Mutating a minibinder against an Oscillospiraceae HTH gntR-type protein

The target was an HTH gntR-type domain-containing protein from Oscillospiraceae.

Target sequence: MFSVDFMARQPLYEQIYLSAVNLISHGVLAPNEKLPPIRSVASELGINPNTVTKAYQMLEKDGYIYSTVGRGSFVSPNVDKFEERKKNALREVEKSIGTAIECGAGRKEITEILDKALMNGGLL

Starting binder: MRFLSFSRQFQQLILLLIFFLIFLRRGRFRIRRRNFNRFKRDVRRAFRRERRRGGPSPRAIRRFQRLMRRLERRFRESLRRRRRRRRR

Co-folded model of the target and the binder:
């Protein structure tokens, strides 16, 4: 549930990002609700505003929030549907992996398929 | 967080609670009970896991407990306001 980067040091902007994603994913922050101003978050945390800016930019890039000039940043209206679609898609992936294993597929074969899928997606 | 000396995972839990409180202070939210209960359950589970792994300091534990109490108080306040307004 709570995702923590434990293989390597985790920059503060990633921690802010993960915190926001966690709140959105639990439905605590509802669609179209306004996120706090970047300066307010930075002041409350005692950190450089650029760190919060980077976290908000990552949230927007990944579709969790949207920004409007002069109005601020808001929870994406599609976040609930996005999470449900993702959850269902991951369930189907798990099912297909199970079937492949039943047919004798090994770790290498499954991992190669994942690597190909990520490469064909073109964004990672 | 600046004075807390504990694992990175426990630091993330504290930051998560602080971030939640910042959001509650800066706005009004309609937090559904189911979602809040799920959030609390998951945070407490993570907290227990971190305690088993070598434990946060007593000071860090007190901060976590204080933050959880503040969140619970804010949620209860939001429920009372909604019941008085008879939401649809």
């Amino acid at each position: 549930m709570f995702s923590v980067d434990f293989m390597a040091r985790q920059p503060l902007y990633e921690q802010i990002y993960l915190s926001a994603v966690n709140l959105i994913s639990h439905g605590v922050l509802a669609p179209n609700e306004k996120l706090p101003p970047i300066r307010s978050v930075a002041s409350e945390l005692g950190i450089n505003p650029n760190t919060v800016t980077k976290a908000y930019q990552m949230l927007e890039k990944d579709g969790y929030i949207y920004s409007t000039v002069g109005r601020g940043s808001f929870v994406s209206p599609n976040v609930d549907k996005f999470e449900e679609r993702k959850k269902n898609a991951l369930r189907e992936v798990e099912k297909s992996i199970g079937t492949a294993i039943e047919c004798g597929a090994g770790r290498k074969e499954i991992t190669e398929i994942l690597d190909k899928a990520l490469m064909n997606g073109g964004l990672l | 967080m600046r004075f807390l000396s504990f694992s990175r995972q426990f630091q993330q839990l504290i930051l998560l609670l602080i971030f939640f409180l910042i959001f509650l202070r800066r706005g009004r939210f309609r937090i559904r009970r189911r979602n809040f209960n799920r959030f609390k359950r998951d945070v407490r589970r993570a907290f227990r896991r971190e305690r088993r792994r070598g434990g946060p300091s007593p000071r860090a534990i007190r901060r976590f407990q204080r933050l959880m109490r503040r969140l619970e108080r804010r949620f209860r306040e939001s429920l009372r306001r909604r019941r008085r307004r008879r939401r649809r």

All structures and binding effects here are computed estimates that only experiments could confirm.

The first mutant, p.Gln9Arg/p.Phe20Ser/p.Asp42Glu, scored far below the starting binder and could not be placed reliably on the target. In the binder's first helix, Gln9 had made no stable contact, but Phe20 had rested against target Leu23 and Val28. In the second, Asp42 had hydrogen-bonded to target His26. Trading a hydrophobic ring for a small polar serine probably hurt, although the longer Glu42 may also have contributed.

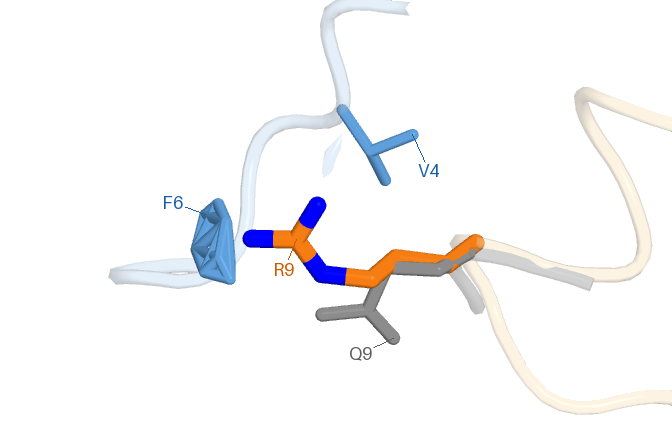
p.Gln9Arg overlaid on the earlier pose near target Val4 and Phe6, with the old side chain gray, the new one orange and target residues blue. The close-ups each come from a single predicted structure, whose polar contacts are dashed; the text follows the consensus of the predictions, so the two can differ.

The calculation favored p.Gln9Lys/p.Arg32Lys, which became the parent, the basis for subsequent mutations and comparisons. Lys9 donated a new hydrogen bond to the backbone of target Met119, while loop position 32 stayed clear of the target. Binder Gln12 switched its hydrogen bonding from target Gln15 and Ser19 to Gln10, and binder Gln12 and Val43 reached target Leu123 and Leu124, respectively. Engaging the target's C-terminal tail may have helped.

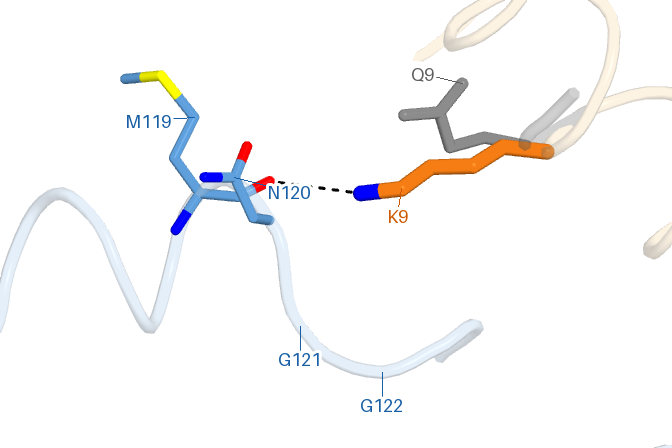
p.Gln9Lys near target Met119 to Gly122, with the old binder overlaid on the new pose.

With p.Arg38Lys/p.Phe39Tyr, predicted affinity was much lower, and no dependable pose emerged. In the second helix, Arg38 had hydrogen-bonded to the backbone of target His26, and Phe39 had leaned on target Leu23 and His26. Both mutations were conservative, but lysine offers fewer hydrogen-bonding geometries, and tyrosine's hydroxyl may have been awkward to bury.

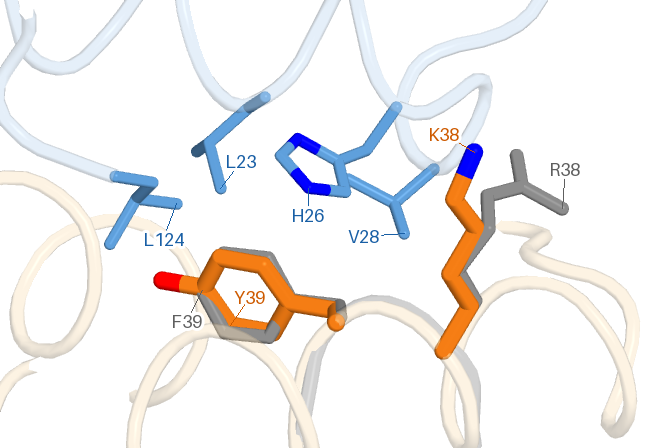
p.Arg38Lys/p.Phe39Tyr overlaid on the earlier pose near target Leu23, His26 and Val28.

Mutant p.Leu16Gly/p.Leu21Phe was strongly disfavored by the calculation and had no convincing bound arrangement. Within the first helix, Leu16 had bridged target Ser19, Leu23, Leu123 and Leu124, whereas Leu21 had met only target Phe2. Glycine removes side-chain packing and tends to destabilize helices, making it the likelier cause.

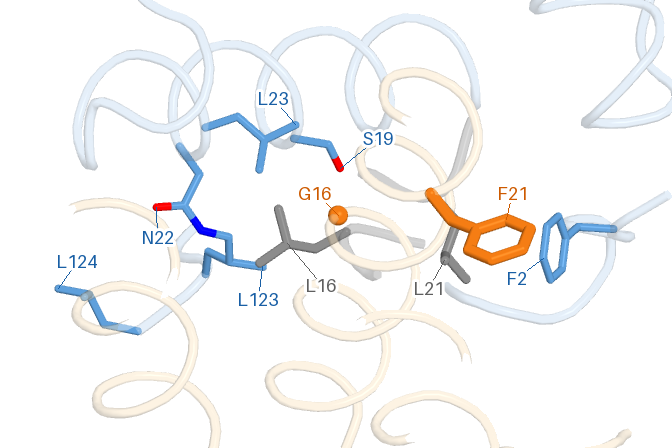
p.Leu16Gly/p.Leu21Phe with target Phe2, Ser19, Leu23, Leu123 and Leu124.

Next, p.Arg8Asp/p.Lys9Tyr/p.Leu15Gln scored well below the parent. Binder position 8 only brushed the target with either side chain. Tyr9 lost the bond to target Met119, and the new Gln15 merely grazed the target's own Gln15, against which leucine had packed. Binder contacts with target Leu123 and Leu124 also thinned, suggesting that the loosening spread beyond the mutated sites.

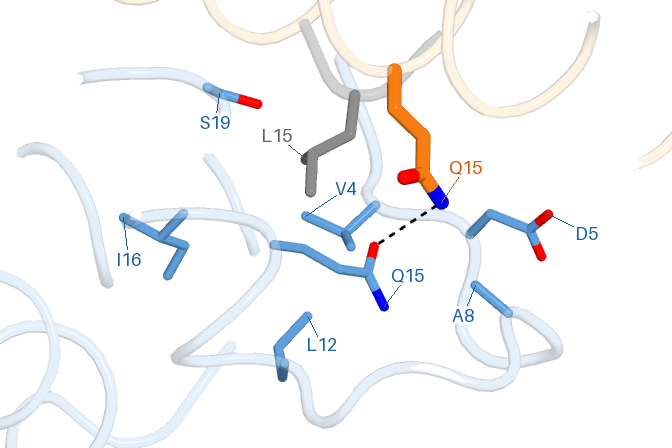
p.Leu15Gln with target Leu12, Gln15, Ile16 and Ser19.

Predicted affinity for p.Leu15Met/p.Phe19Gly/p.Arg25Ile was far lower than the parent's, and its placement was uncertain. Along the first helix, Leu15 had contacted target Gln15, Phe19 had covered target Ile16, Ser19 and Ala20, and Arg25 had formed a salt bridge with target Glu44. Methionine was a mild substitution, so losing the ring or the charge pair seemed more consequential.

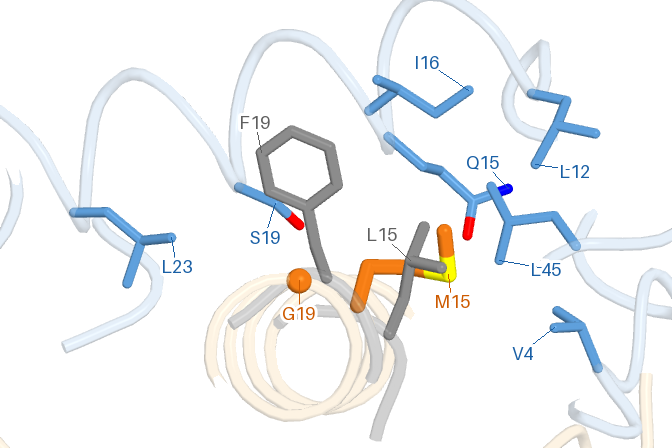
p.Leu15Met/p.Phe19Gly overlaid on the earlier pose near target Gln15, Ile16, Ser19 and Leu23.

The pair p.Gln11Asn/p.Phe29Ser scored above the parent and replaced it. Asn11 gave up glutamine's faint contacts near the target's N terminus. In the binder's loop, Phe29 had lain against target Leu29 and Glu33, while serine only skimmed Glu33. These losses did not explain the gain, but new contacts elsewhere might: binder Lys9 bonded to the backbone of target Gly121, and binder Leu15 reached target Leu45.

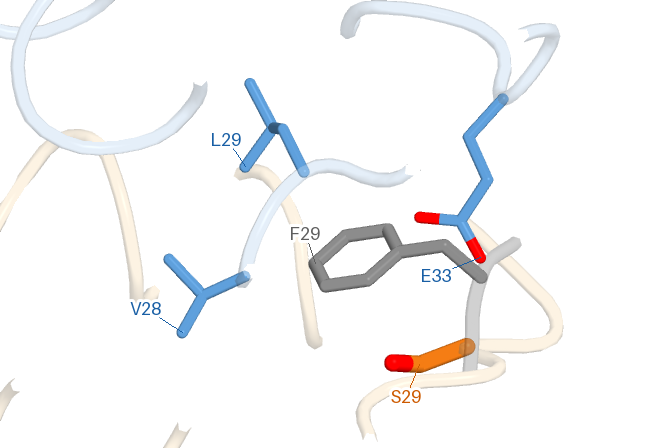
p.Phe29Ser beside target Val28, Leu29 and Glu33.

The calculation heavily disfavored p.Arg8Tyr/p.Phe19Asp, finding no trustworthy pose. Binder Arg8 had touched target Gln10, while binder Phe19 had nestled among target Ser19, Ala20, Leu23, Pro36, Val41 and Tyr56. Burying a carboxylate in that largely nonpolar pocket would cost it its hydration, a plausible reason for the drop.

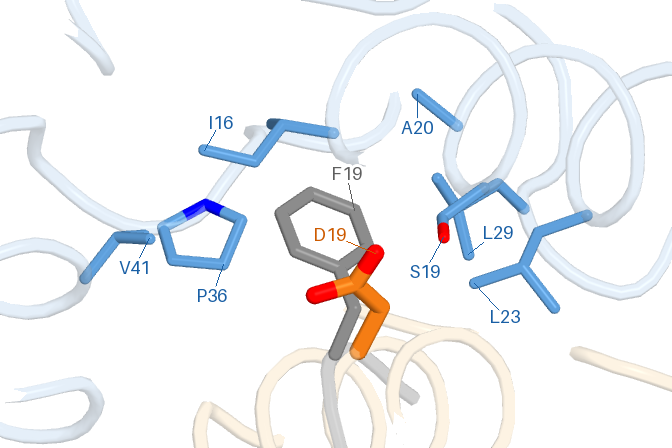
p.Phe19Asp overlaid on the earlier pose among target Ala20, Leu23, Pro36 and Val41.

For p.Lys9Asn/p.Asp42Thr/p.Arg63Glu, predicted affinity was lower. Lys9 had bonded to the backbone of target Met119, Asn120 and Gly121, but the shorter asparagine reached only Met119. Thr42 exchanged aspartate's bond to target His26 for packing against target Leu124. Position 63, in the third helix, had no lasting contact either way. The lost His26 bond and a looser hold on the tail were both possible causes.

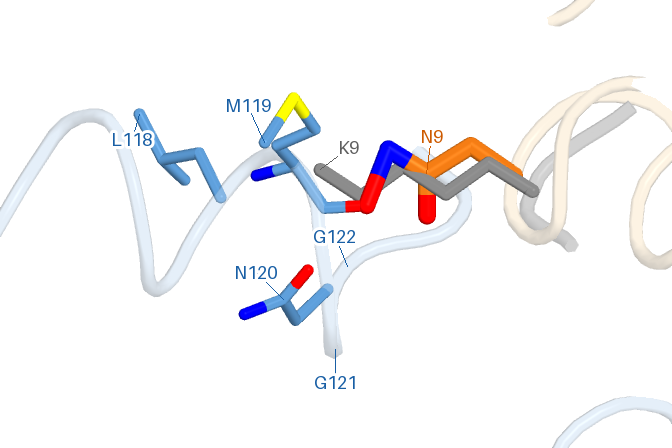
p.Lys9Asn beside target Met119, Asn120 and Gly121.

Mutant p.Arg26Lys/p.Phe39Leu/p.Val43Ala scored far below the parent. Binder position 26 remained in glancing contact with target Pro37 and Ser40. Leu39 touched target Leu123 but abandoned Leu23, His26 and Leu124, and Ala43 lost valine's contact with target Leu124. Shrinking two neighboring side chains probably left the second helix underpacked against the target.

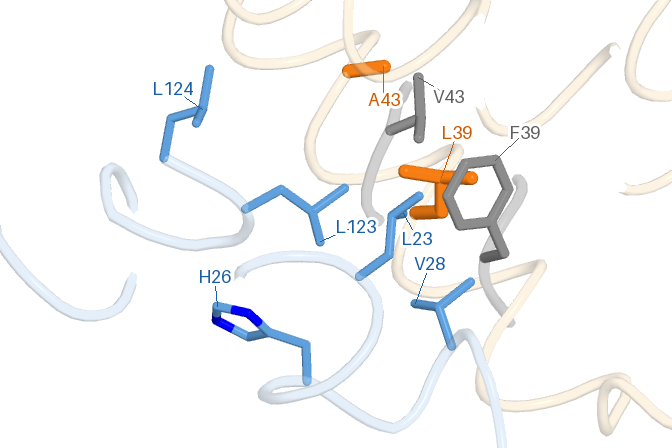
p.Phe39Leu/p.Val43Ala with target Leu23, His26, Leu123 and Leu124.

The combination p.Arg2Glu/p.Phe20Gly/p.Phe39Trp was disfavored by the calculation. Binder position 2 stayed off the interface. Gly20 lost target Val28 and scarcely reached Leu23, while Trp39 packed against both, kept target His26 and hydrogen-bonded to target Asn22. The larger indole may have partly replaced the missing ring, which would explain why this loss of Phe20 cost less than the earlier one.

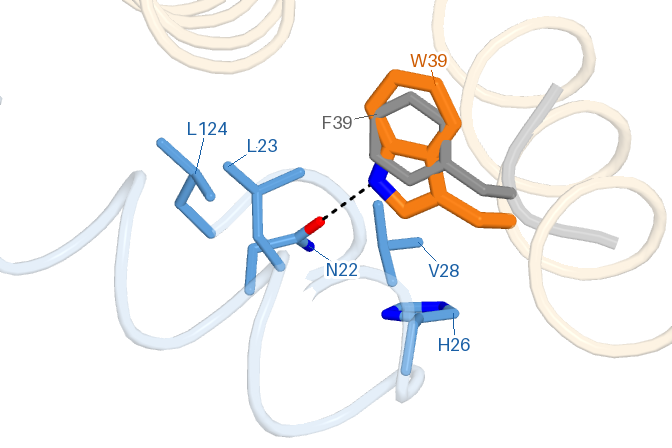
p.Phe39Trp with target Asn22, Leu23, His26 and Val28.

Predicted affinity was also lower for p.Asn35His/p.Arg45Glu/p.Arg74Val. His35 preserved asparagine's packing and hydrogen bond at target Gly27, Glu45 lost only a faint touch on target Leu124, and binder position 74 made no contact. Those changes explained little. Indirect losses may have mattered more, as binder Lys9, Arg38 and Arg49 gave up bonds to the target backbone at Asn120, His26 and Leu123, respectively.

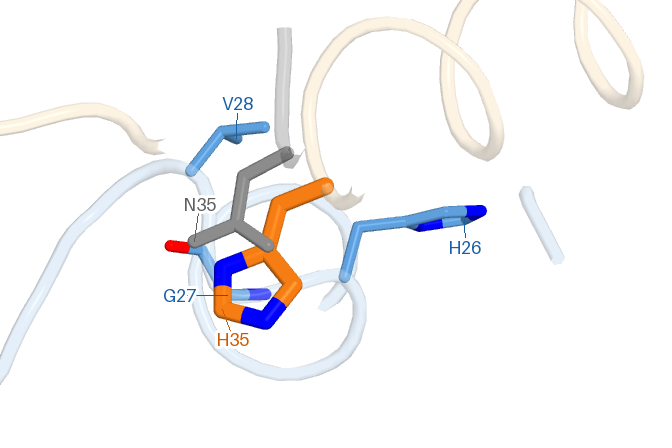
p.Asn35His beside target His26, Gly27 and Val28.

Mutant p.Leu15Thr/p.Phe23Val/p.Arg28Lys scored above the parent and was carried forward. Thr15 lost leucine's contacts with target Ile16 and Leu45 but added a hydrogen bond to target Gln15. Val23 kept target Leu29 and Pro36 while releasing Glu33, and Lys28 in the loop lost a marginal contact with that same glutamate. Binder Ser29 now hydrogen-bonded to it, and the backbone of binder Leu16 bonded to target Ser19. The smaller side chains may have let these polar groups pair up, though no single mutation could be credited.

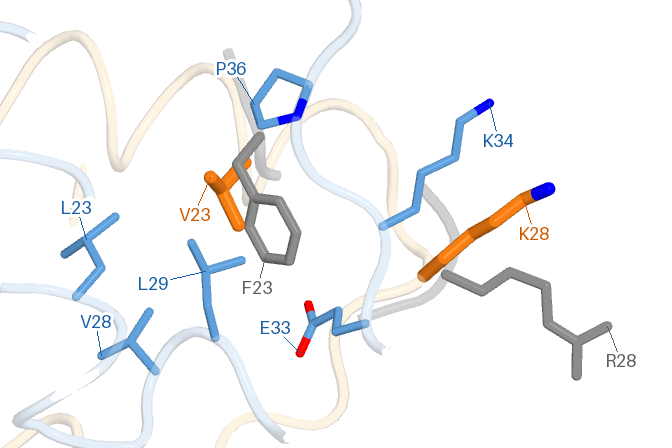
p.Phe23Val/p.Arg28Lys near target Leu29, Glu33 and Pro36.

With p.Leu16Lys/p.Phe19Glu/p.Phe20Val, predicted affinity fell far below the parent's, leaving no credible pose. All three original residues had packed around target Leu23, with Leu16 also reaching target Leu124, Phe19 target Val41, and Phe20 target Val28. Two new charges and a smaller side chain probably dismantled this hydrophobic core.

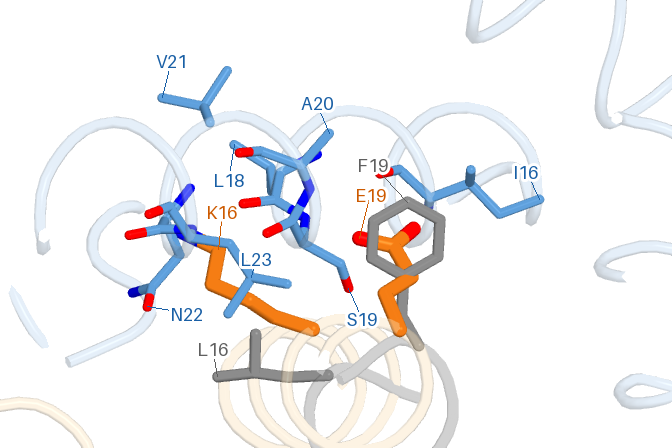
p.Leu16Lys/p.Phe19Glu overlaid on the earlier pose near target Ser19, Ala20, Asn22 and Leu23.

The mutations p.Leu13Phe/p.Ile18Gln scored about level with the parent, which was retained. Leu13 had only brushed target Leu124, whereas phenylalanine packed on target Leu123. Gln18 kept isoleucine's contact with target Leu45. These first-helix positions seemed tolerant, although opposing effects could have canceled.

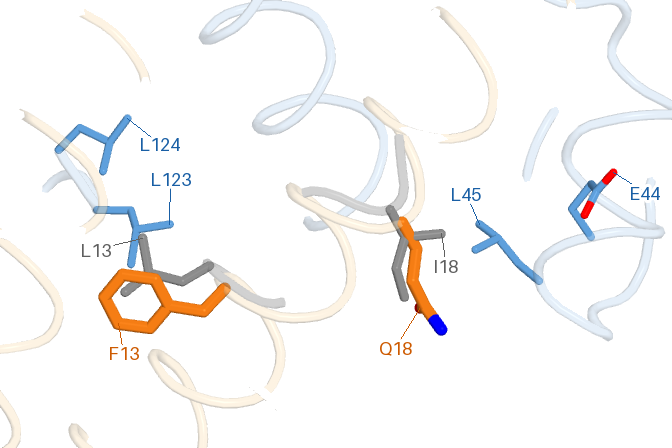
p.Leu13Phe/p.Ile18Gln with target Glu44, Leu45, Leu123 and Leu124.

Predicted affinity was essentially unchanged by p.Lys9Glu/p.Arg76Glu, so the parent stayed. Glu9 lost lysine's bond to the backbone of target Leu118 and its packing on Met119, while binder position 76 remained out of contact. This suggested that Lys9's hold on the tail was dispensable in this background, and cautioned against attributing earlier outcomes to it alone.

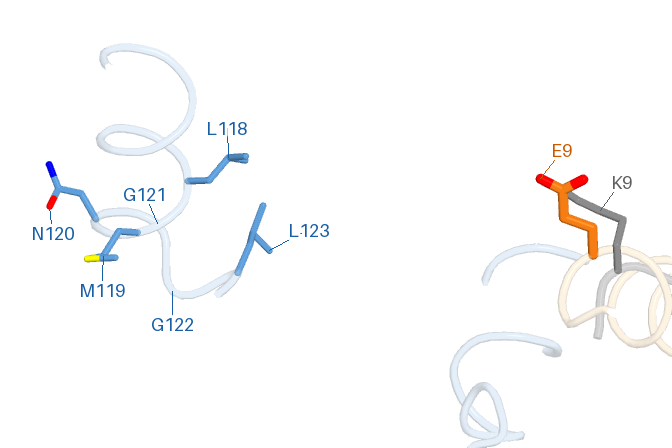
p.Lys9Glu beside target Leu118, Met119 and Asn120.

The best design overall carried p.Gln9Lys/p.Gln11Asn/p.Leu15Thr/p.Phe23Val/p.Arg28Lys/p.Phe29Ser/p.Arg32Lys. It scored far above the starting binder and had a confidently predicted interface.

Final binder: MRFLSFSRKFNQLITLLIFFLIVLRRGKSRIKRRNFNRFKRDVRRAFRRERRRGGPSPRAIRRFQRLMRRLERRFRESLRRRRRRRRR

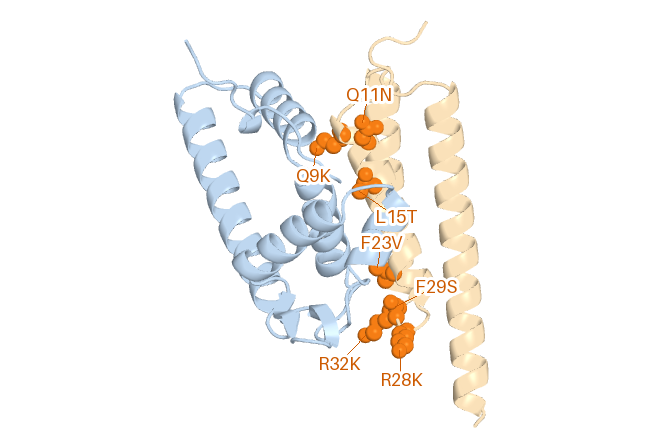
The final complex, with the target pale blue, the binder pale orange and side chains that differ from the start as orange spheres.

Taken together, the predictions favored a hydrophobic core of binder Leu16, Phe19, Phe20 and Phe39 around target Leu23, extending toward target Val28, Pro36 and Val41. Every mutant that altered one of these scored below its parent, though always alongside other mutations. Glycine, small polar residues and charges are best avoided there, and even Tyr or Leu at 39 appeared only in strongly disfavored mutants.

Around that core, the favored design used smaller side chains and polar partners: binder Thr15 for target Gln15, Val23 for target Leu29 and Pro36, and Ser29 for target Glu33. It also kept binder Arg25 paired with target Glu44, Arg38 and Asp42 bonded to target His26, and Val43 against target Leu124. The predictions favored preserving this arrangement, with the most apparent freedom at binder positions 9, 13, 18 and 76.